Designing a minibinder against Thoeris protein ThsB

The binder covers a surface of the ThsB TIR-like domain formed by two helical stretches and nearby loops, where lysines lie among aromatic rings and small polar side chains. The binder is a helical protein of 79 residues that meets this surface with its first and second helices.

Target sequence: MTKRQVFFSFHYDNDNWRAGQVRKMGKVDSSSTFSDNDWEEVKEKSESKIKEWIDEQLNKRSCLVVLIGEKTANRKWINYEIKKAYELNKGIVGIYIHKLKNSSGEQDNKGENPFDYLILKGEKLSKNVKCFDSGYSSSKYVYSDIKDNIEDLIEHGIEHKPPTW

Starting binder sequence: NLEEAAEKAFDQLVYIFNTSNLSDDDFDVAMDVLDDIDDEGMTPEEVLAEFKKHGIDLSNPKYREAYEVLKKLAEKFNQ

Computed backbone of the complex, before any changes:
């Protein structure tokens, strides 16, 4: 089965354990650059090196998937990744992951929609980006709910890309 | 209660797989088994059979830990 090539964008320090759970669902191919295991290395590199790596990885992917935790919205590098995906005419979707547990067994509160913070071509990007937000409260059921919906969400995002003109 | 037991099992499986170099496909099998136990029940023998069917190598101590988590959950649901 051929999986979609995606780029996961998330707040590393707050959400890396949650992102690991989504990656392990086995529904997508998500070899990320800096949004996953490379954030420690990125802290040691120049801004131009960070952009270069992000651009290379996004070019190889068909969809950006923003994993939305409590602290995800309005983060510098997440904003850069979203804007670049838009410029490259990639699929763009969001998944709320705050109800998945961190490594300490803690759920978070729902964060702001990060796509509300980007005005592209005179319009909030959130108007054109579908986000999935599970209705369950238990992390186990949230995990299963995301797993059951992630492929359809990504296909929708690829088919209904934000307008670039 | 049984809901709390399923949640704890889920947390344990996430920990095992996130801290080990185990296969993502095998994580999917483990999660499917957990869901089946939670939804309709399974015997410990059925849990073992599902792992065996998917070629999960229980000689690896981390896979054995995952199996034991699910076996204990299955035992609890059969009470």
């Amino acid at each position: 089965m051929t999986k979609r090539q995606v780029f996961f964008s998330f707040h590393y320090d707050n959400d890396n354990w949650r992102a690991g759970q989504v990656r392990k669902m086995g529904k997508v191919d998500s070899s990320s650059t800096f949004s996953d295991n490379d954030w420690e290395e990125v802290k040691e590199k120049s801004e131009s090196k960070i952009k270069e790596w992000i651009d290379e990885q996004l070019n190889k992917r068909s969809c950006l998937v923003v994993l939305i935790g409590e602290k995800t919205a309005n983060r510098k590098w997440i904003n850069y990744e979203i804007k670049k995906a838009y410029e490259l005419n990639k699929g763009i979707v969001g998944i709320y992951i705050h109800k998945l547990k961190n490594s300490s067994g803690e759920q978070d509160n729902k964060g702001e929609n990060p796509f509300d913070y980007l005005i592209l071509k005179g319009e909030k990007l959130s108007k054109n980006v579908k986000c999935f937000d599970s209705g369950y409260s238990s992390s186990k059921y949230v995990y299963s709910d995301i797993k059951d919906n992630i492929e359809d969400l990504i296909e929708h995002g690829i088919e209904h890309k934000p307008p670039t003109w | 209660n049984l809901e709390e037991a399923a949640e704890k099992a889920f947390d344990q499986l996430v920990y095992i797989f996130n801290t080990s170099n185990l296969s993502d496909d095998d994580f999917d099998v483990a999660m499917d088994v957990l869901d089946d136990i939670d939804d309709e029940g399974m015997t410990p023998e059925e849990v073992l059979a599902e792992f065996k069917k998917h070629g999960i190598d229980l000689s690896n101590p981390k896979y054995r830990e995952a199996y034991e988590v699910l076996k204990k959950l299955a035992e609890k649901f059969n009470q």

All structures and binding effects here are computed estimates, and confirming them would take experiments. Each trial makes replacements in the binder and is compared with the current lead, the best design up to that point.

1. Problem: What does p.Tyr15Val, in helix 1, do to the starting design? Solution: Predicted affinity is about the same, so the replacement is not kept. Valine rests against the target's Trp17 just as tyrosine does, suggesting that a small nonpolar side chain is enough for this contact.

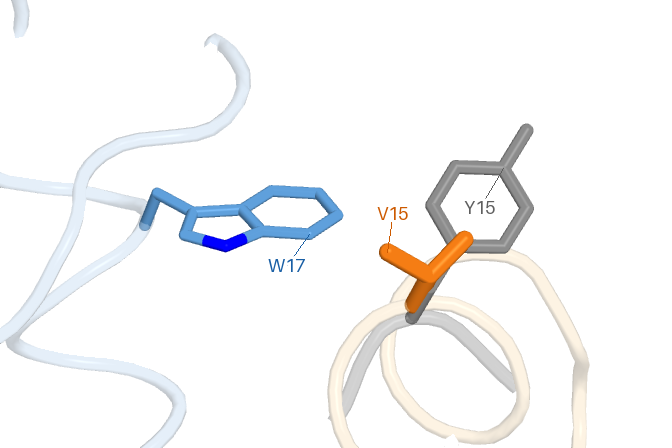
The replacement p.Tyr15Val beside target Trp17, with the old side chain gray, the new one orange and target residues blue. The close-ups each come from a single predicted structure, whose polar contacts are dashed; the text goes by what most predictions agree on, which may be fewer bonds.

2. Problem: How does p.Met31Phe, in helix 2, fare? Solution: This design is more likely to bind, by the model, and becomes the current lead. Methionine touches only the target's Tyr143, whereas phenylalanine also reaches Lys140, Ser144 and Lys147. Its broad ring probably fills the space between the tyrosine and the nonpolar lysine stems. Binder Glu7 also gains a hydrogen bond to the backbone of target Ser139.

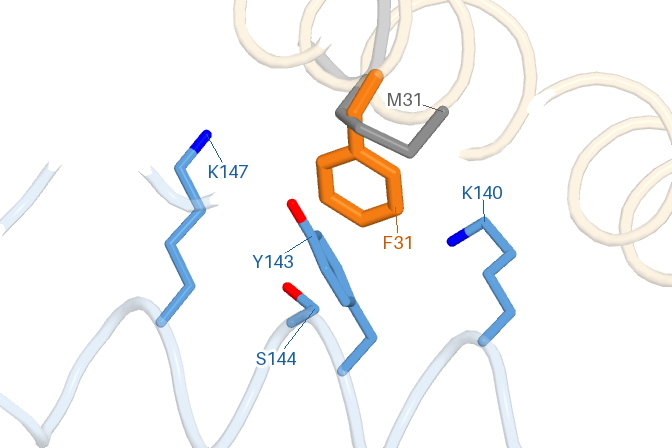
The replacement p.Met31Phe with target Lys140, Tyr143, Ser144 and Lys147.

3. Problem: What follows from p.Asp32Ser, the next position along? Solution: Predicted affinity is essentially unchanged, and the current lead stays. Aspartate forms a salt bridge with target Lys147, which serine only grazes. That bridge seems dispensable, perhaps because binder Asp28 pairs with the same lysine.

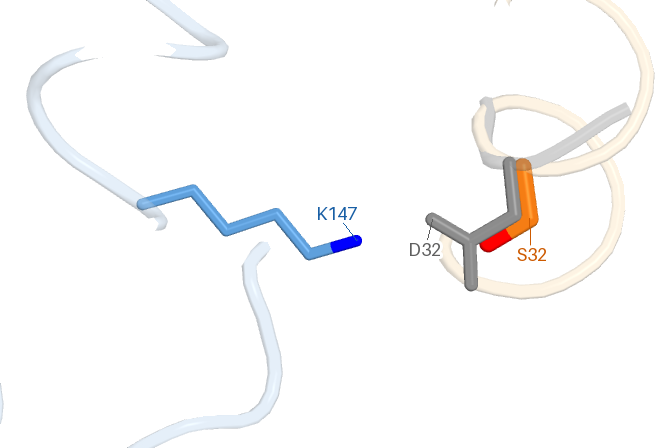
The replacement p.Asp32Ser near target Lys147.

4. Problem: What is the effect of p.Phe10Leu + p.Phe17Leu, both in helix 1? Solution: Predicted affinity is far lower, and the pair is dropped. In the current lead, Phe10 lies against target Lys140 and Tyr143, and Phe17 against target Lys24. The variant cannot be placed reliably on the target. Leucine may lack the flat surface these contacts need, but either replacement could be responsible.

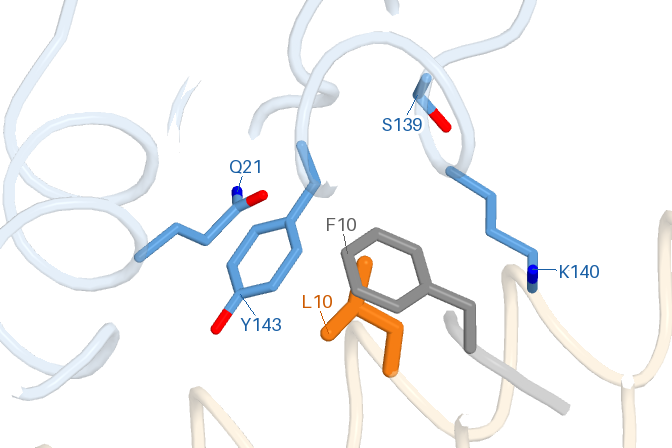
The replacement p.Phe10Leu with target Gln21, Ser139, Lys140 and Tyr143.

5. Problem: How does p.Val14Glu + p.Phe31Trp compare? Solution: By the model it is less likely to bind, so the current lead stands. Binder Val14 touches target Trp17 and Gln21, while glutamate keeps only Gln21, and binder Phe17 loses target Lys24. Tryptophan at 31 retains all of phenylalanine's partners. A charge may suit position 14 poorly, though the larger ring could also carry a cost.

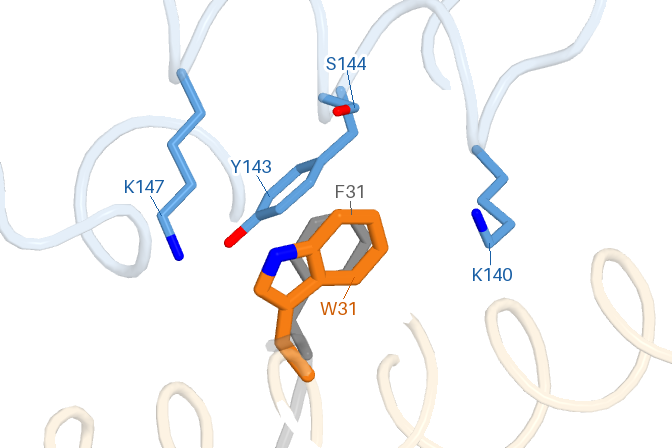
The replacement p.Phe31Trp with target Lys140, Tyr143, Ser144 and Lys147.

6. Problem: What happens with p.Phe10Ile + p.Phe27Arg? Solution: Predicted affinity falls sharply, and neither is kept. The original rings, on helices 1 and 2, share target Tyr143, with Phe10 also touching target Lys140 and Phe27 target Lys24. No dependable binding position emerges for the variant. Removing both rings plausibly dismantles a nonpolar cluster, and arginine brings positive charge to a lysine-rich surface.

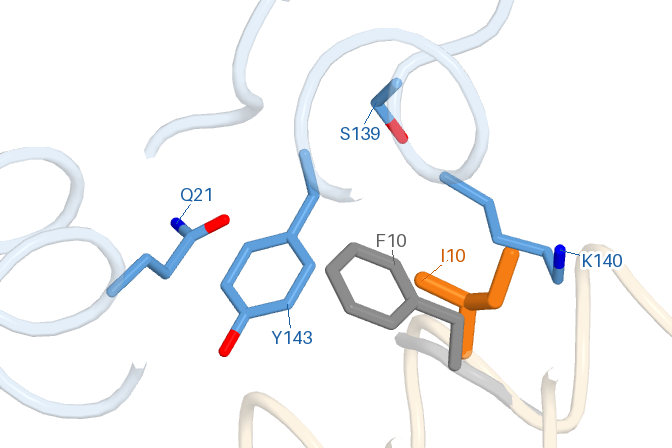
The replacement p.Phe10Ile, laid onto the earlier design's pose, with target Gln21, Ser139, Lys140 and Tyr143.

7. Problem: Where does p.Phe17Ile + p.Asp35Ser leave the design? Solution: Its predicted affinity is lower, and it is set aside. Isoleucine still meets target Lys24, but serine gives up the salt bridge from binder Asp35 to target Lys140. Binder Glu7 comes against Lys140 while losing its links to target Lys101 and Ser139. These polar losses may explain the decline, although neither replacement is tested alone.

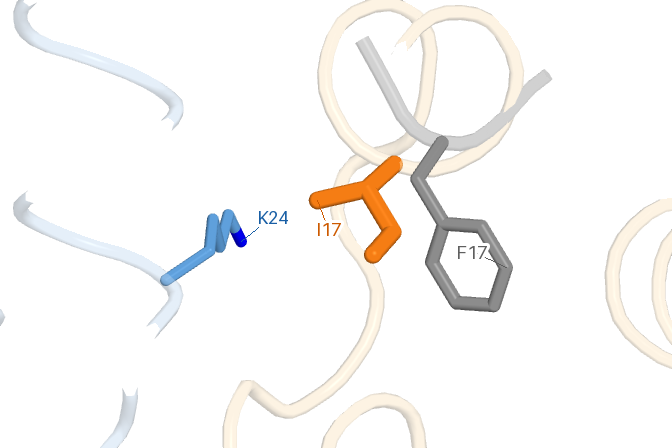
The replacement p.Phe17Ile beside target Lys24.

8. Problem: What does p.Phe10Ile + p.Asn18Trp do? Solution: The design is far less likely to bind, by the model, and is discarded. Binder Asn18 had touched target Trp17 and hydrogen-bonded to target Lys24; the variant has no trustworthy placement. Every trial removing binder Phe10 shares this result, which suggests that its ring matters, though a bulky tryptophan at 18 may contribute.

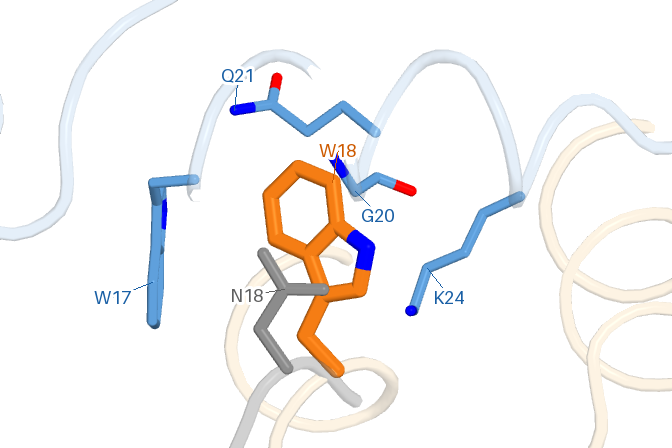
The replacement p.Asn18Trp, laid onto the earlier design's pose, with target Trp17, Gly20, Gln21 and Lys24.

9. Problem: What comes of p.Glu7Asp + p.Asp11Phe, a turn apart in helix 1? Solution: Predicted affinity is far higher, and both join Phe31 in the current lead. Asp7 keeps the salt bridge to target Lys101 and the hydrogen bonds to Ser138 and the backbone of Ser139 and Lys140, losing the one to the Ser139 side chain. Phe11 trades a salt bridge with Lys101 for packing along the target loop at Lys101, Ser103, Ser104 and Gly105. Elsewhere, binder Phe10 and Asp35 gain packing against target Ser139 and Lys140, respectively, while binder Phe17 and Thr19 loosen from target Lys24 and Trp17. Covering the loop is a plausible source of the gain, but the credit belongs to the pair.

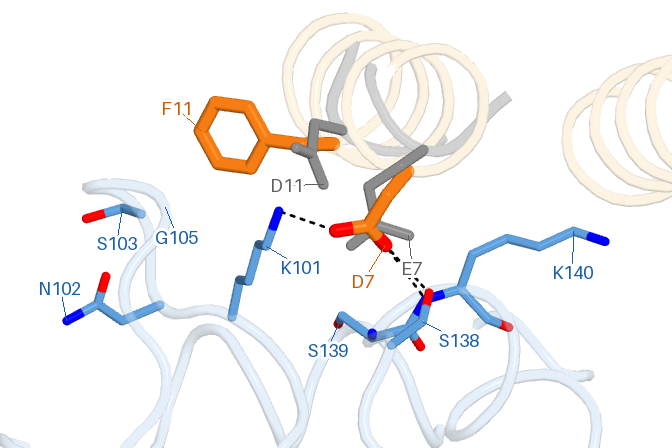
The replacements p.Glu7Asp + p.Asp11Phe with target Lys101, Asn102, Ser103, Gly105, Ser138, Ser139 and Lys140.

10. Problem: How does p.Val14Leu + p.Leu48Glu perform? Solution: Predicted affinity drops, so the current lead remains. Leucine at 14 keeps target Gln21 but exchanges Trp17 for Lys24, and binder Asp35 loses its packing on target Lys140. Position 48, in helix 3, has no steady contact with the target either way, so any effect there is presumably indirect.

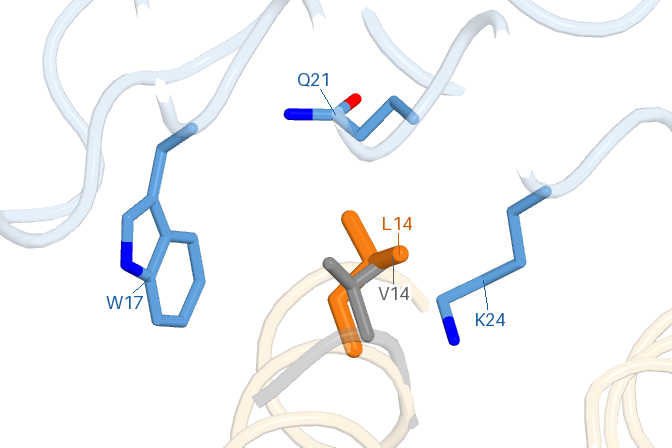
The replacement p.Val14Leu with target Trp17, Gln21 and Lys24.

11. Problem: And p.Val14Leu + p.Phe77Tyr? Solution: This too is less likely to bind, by the model, and is not adopted. Here leucine touches target Trp17, Gln21 and Lys24, and binder Phe11 also reaches Trp17. Position 77, in helix 4, stays off the interface. The added contacts do not explain the decline, but its recurrence with Leu14 hints that compact valine fits better.

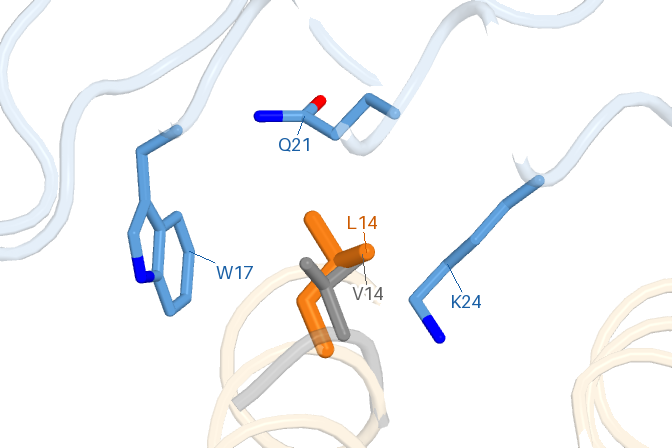
The replacement p.Val14Leu among target Trp17, Gln21 and Lys24.

12. Problem: What results from p.Tyr15His + p.Phe31Tyr? Solution: The pair lowers predicted affinity and is left behind. Histidine preserves the contact with target Trp17. Tyrosine at 31 still lies against target Lys140 and Tyr143, but now hydrogen-bonds to Ser144 in place of packing there. Binder Phe10, Phe27 and Asp35 lose packing on target Ser139, Tyr143 and Lys140, respectively. The added hydroxyl may unsettle the interface, though histidine cannot be ruled out.

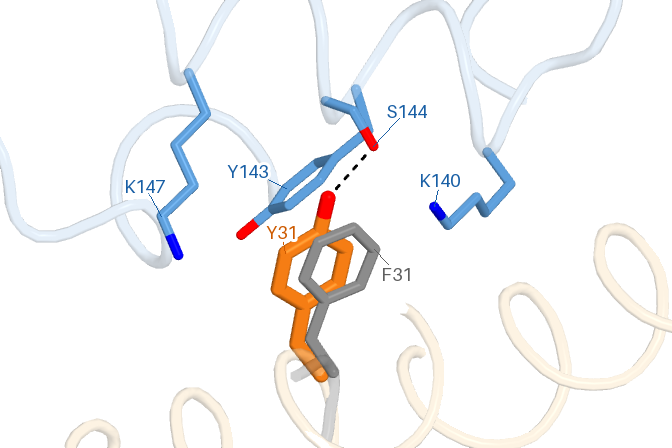
The replacement p.Phe31Tyr with target Lys140, Tyr143, Ser144 and Lys147.

13. Problem: What does p.Phe17Tyr + p.Asp28Asn bring? Solution: Predicted affinity is much lower, and the current lead holds. Binder Phe17 only brushes target Lys24, whereas Asp28, in helix 2, forms a salt bridge with target Lys147. The variant's position on the target is uncertain. Asparagine has aspartate's shape without its charge, so the missing bridge is the likelier, though unproven, cause.

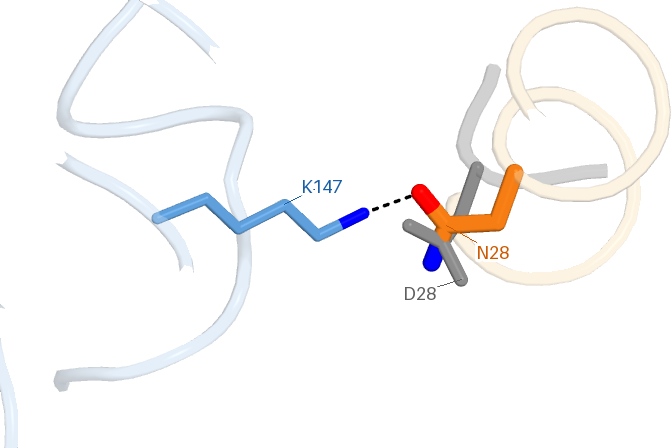
The replacement p.Asp28Asn near target Lys147.

14. Problem: How does the design respond to p.Asn18Lys + p.Asp38Leu? Solution: It becomes far less likely to bind, by the model, and both are rejected. Binder Asn18 had rested on target Trp17, while Asp38 had paired with target Lys140 and both hydrogen-bonded to and packed against Tyr141. No reliable complex is predicted. Both replacements make the binder less negative, which may matter opposite so many lysines.

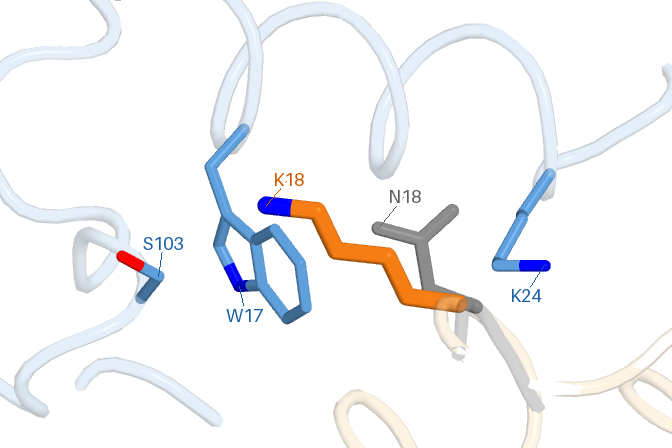
The replacement p.Asn18Lys, laid onto the earlier design's pose, with target Trp17, Lys24 and Ser103.

15. Problem: What about p.Asp7Gly + p.Asp28Gln? Solution: Predicted affinity falls a long way, leaving the current lead in place. Glycine cannot reproduce the links from binder Asp7 to target Lys101 and Ser138 through Lys140, and glutamine has no charge for target Lys147. The variant finds no convincing placement, perhaps because each binding helix loses an anchor.

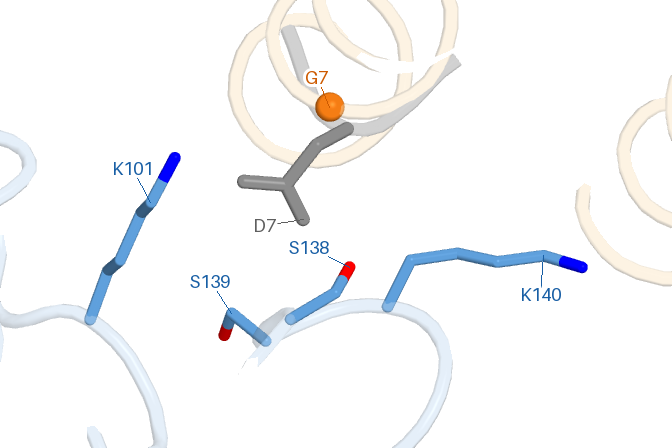
The replacement p.Asp7Gly, laid onto the earlier design's pose, with target Lys101, Ser138, Ser139 and Lys140.

16. Problem: What changes with p.Phe11Asn + p.Asn18Tyr? Solution: The model rates it less likely to bind, so it is not retained. Asn11 keeps target Lys101 and hydrogen-bonds to Ser139, as binder Asp7 now does, but leaves Ser103, Ser104 and Gly105. Tyr18 adds target Gly20 to its Trp17 contact. Binder Phe31 and Asp35 lose packing on target Ser144 and Lys140, respectively. The new contacts apparently fail to make up for the lost packing.

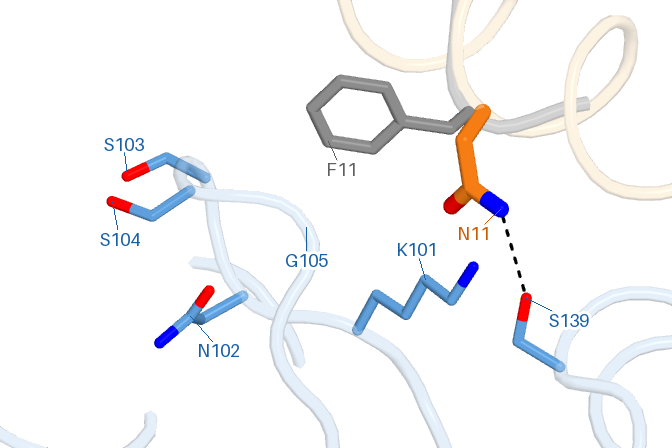
The replacement p.Phe11Asn with target Lys101, Asn102, Ser103, Ser104, Gly105 and Ser139.

17. Problem: How does p.Asp7Tyr + p.Asp35Phe turn out? Solution: Far lower predicted affinity rules it out. The aspartates had formed salt bridges with target Lys101 and Lys140, respectively, and the variant cannot be docked with any certainty. Rings can lie along lysine stems but cannot balance their charge, which may be what these sites need.

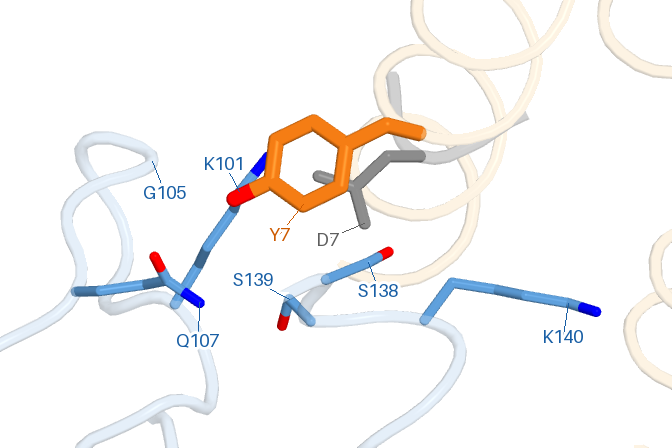
The replacement p.Asp7Tyr, laid onto the earlier design's pose, with target Lys101, Gly105, Gln107, Ser138, Ser139 and Lys140.

18. Problem: What is the result of p.Asp28Trp + p.Asp32Glu, in helix 2? Solution: Binding is much less likely, by the model, and the current lead stays. Trp28 gives up the bridge to target Lys147, instead touching target Met25 and hydrogen-bonding to the Lys24 backbone. Glu32 makes no steady contact, where aspartate had only skimmed Lys147. Binder Asp24, Phe27 and Phe31 lose packing on target Lys24, Tyr143 and Ser144, respectively. As with asparagine and glutamine at 28, the lost charge is a plausible cause.

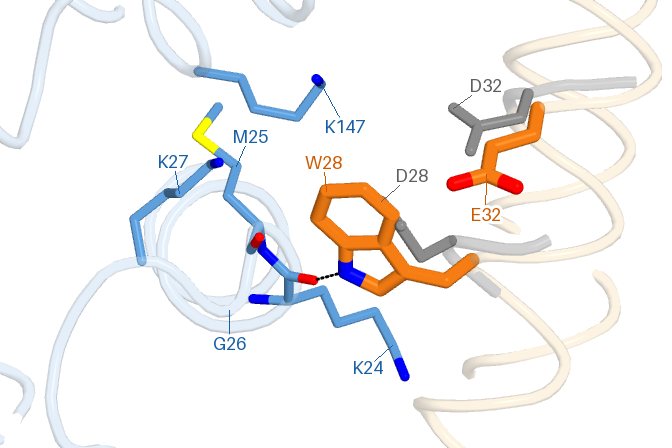
The replacements p.Asp28Trp + p.Asp32Glu with target Lys24, Met25, Gly26, Lys27 and Lys147.

The best design overall comes from trial 9 and carries p.Glu7Asp + p.Asp11Phe + p.Met31Phe. Its predicted affinity is far higher than that of the starting design, and its interface is modelled with confidence.

Final binder sequence: NLEEAADKAFFQLVYIFNTSNLSDDDFDVAFDVLDDIDDEGMTPEEVLAEFKKHGIDLSNPKYREAYEVLKKLAEKFNQ

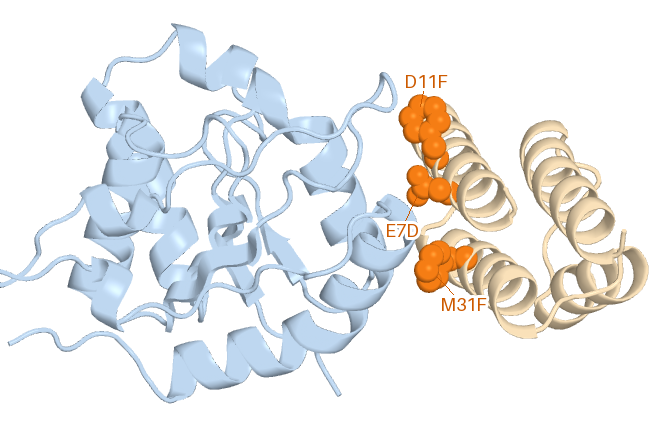
The whole final complex, with the target pale blue, the binder pale orange and side chains that differ from the start as orange spheres.

For this target, the predictions favor an aromatic core bordered by acids. Binder Phe10, Phe27 and Phe31 gather around target Tyr143 and the neighboring lysine stems, while Phe11 covers the target loop from Lys101 to Gly105. Binder Asp7 pairs with target Lys101 and hydrogen-bonds along Ser138 to Lys140, Asp28 meets Lys147, and Asp35 and Asp38 meet Lys140. Binder Asp24, never varied, pairs with target Lys24. Near target Trp17, compact Val14 and Asn18 are favored, while binder positions 15 and 32 tolerate valine and serine, respectively.

The predictions argue against removing the rings at binder positions 10, 11 and 27, neutralizing the acids at 7, 28, 35 and 38, enlarging 14 or 18, or putting tyrosine or tryptophan at 31. These cautions rest on paired replacements, so each position's share remains an inference.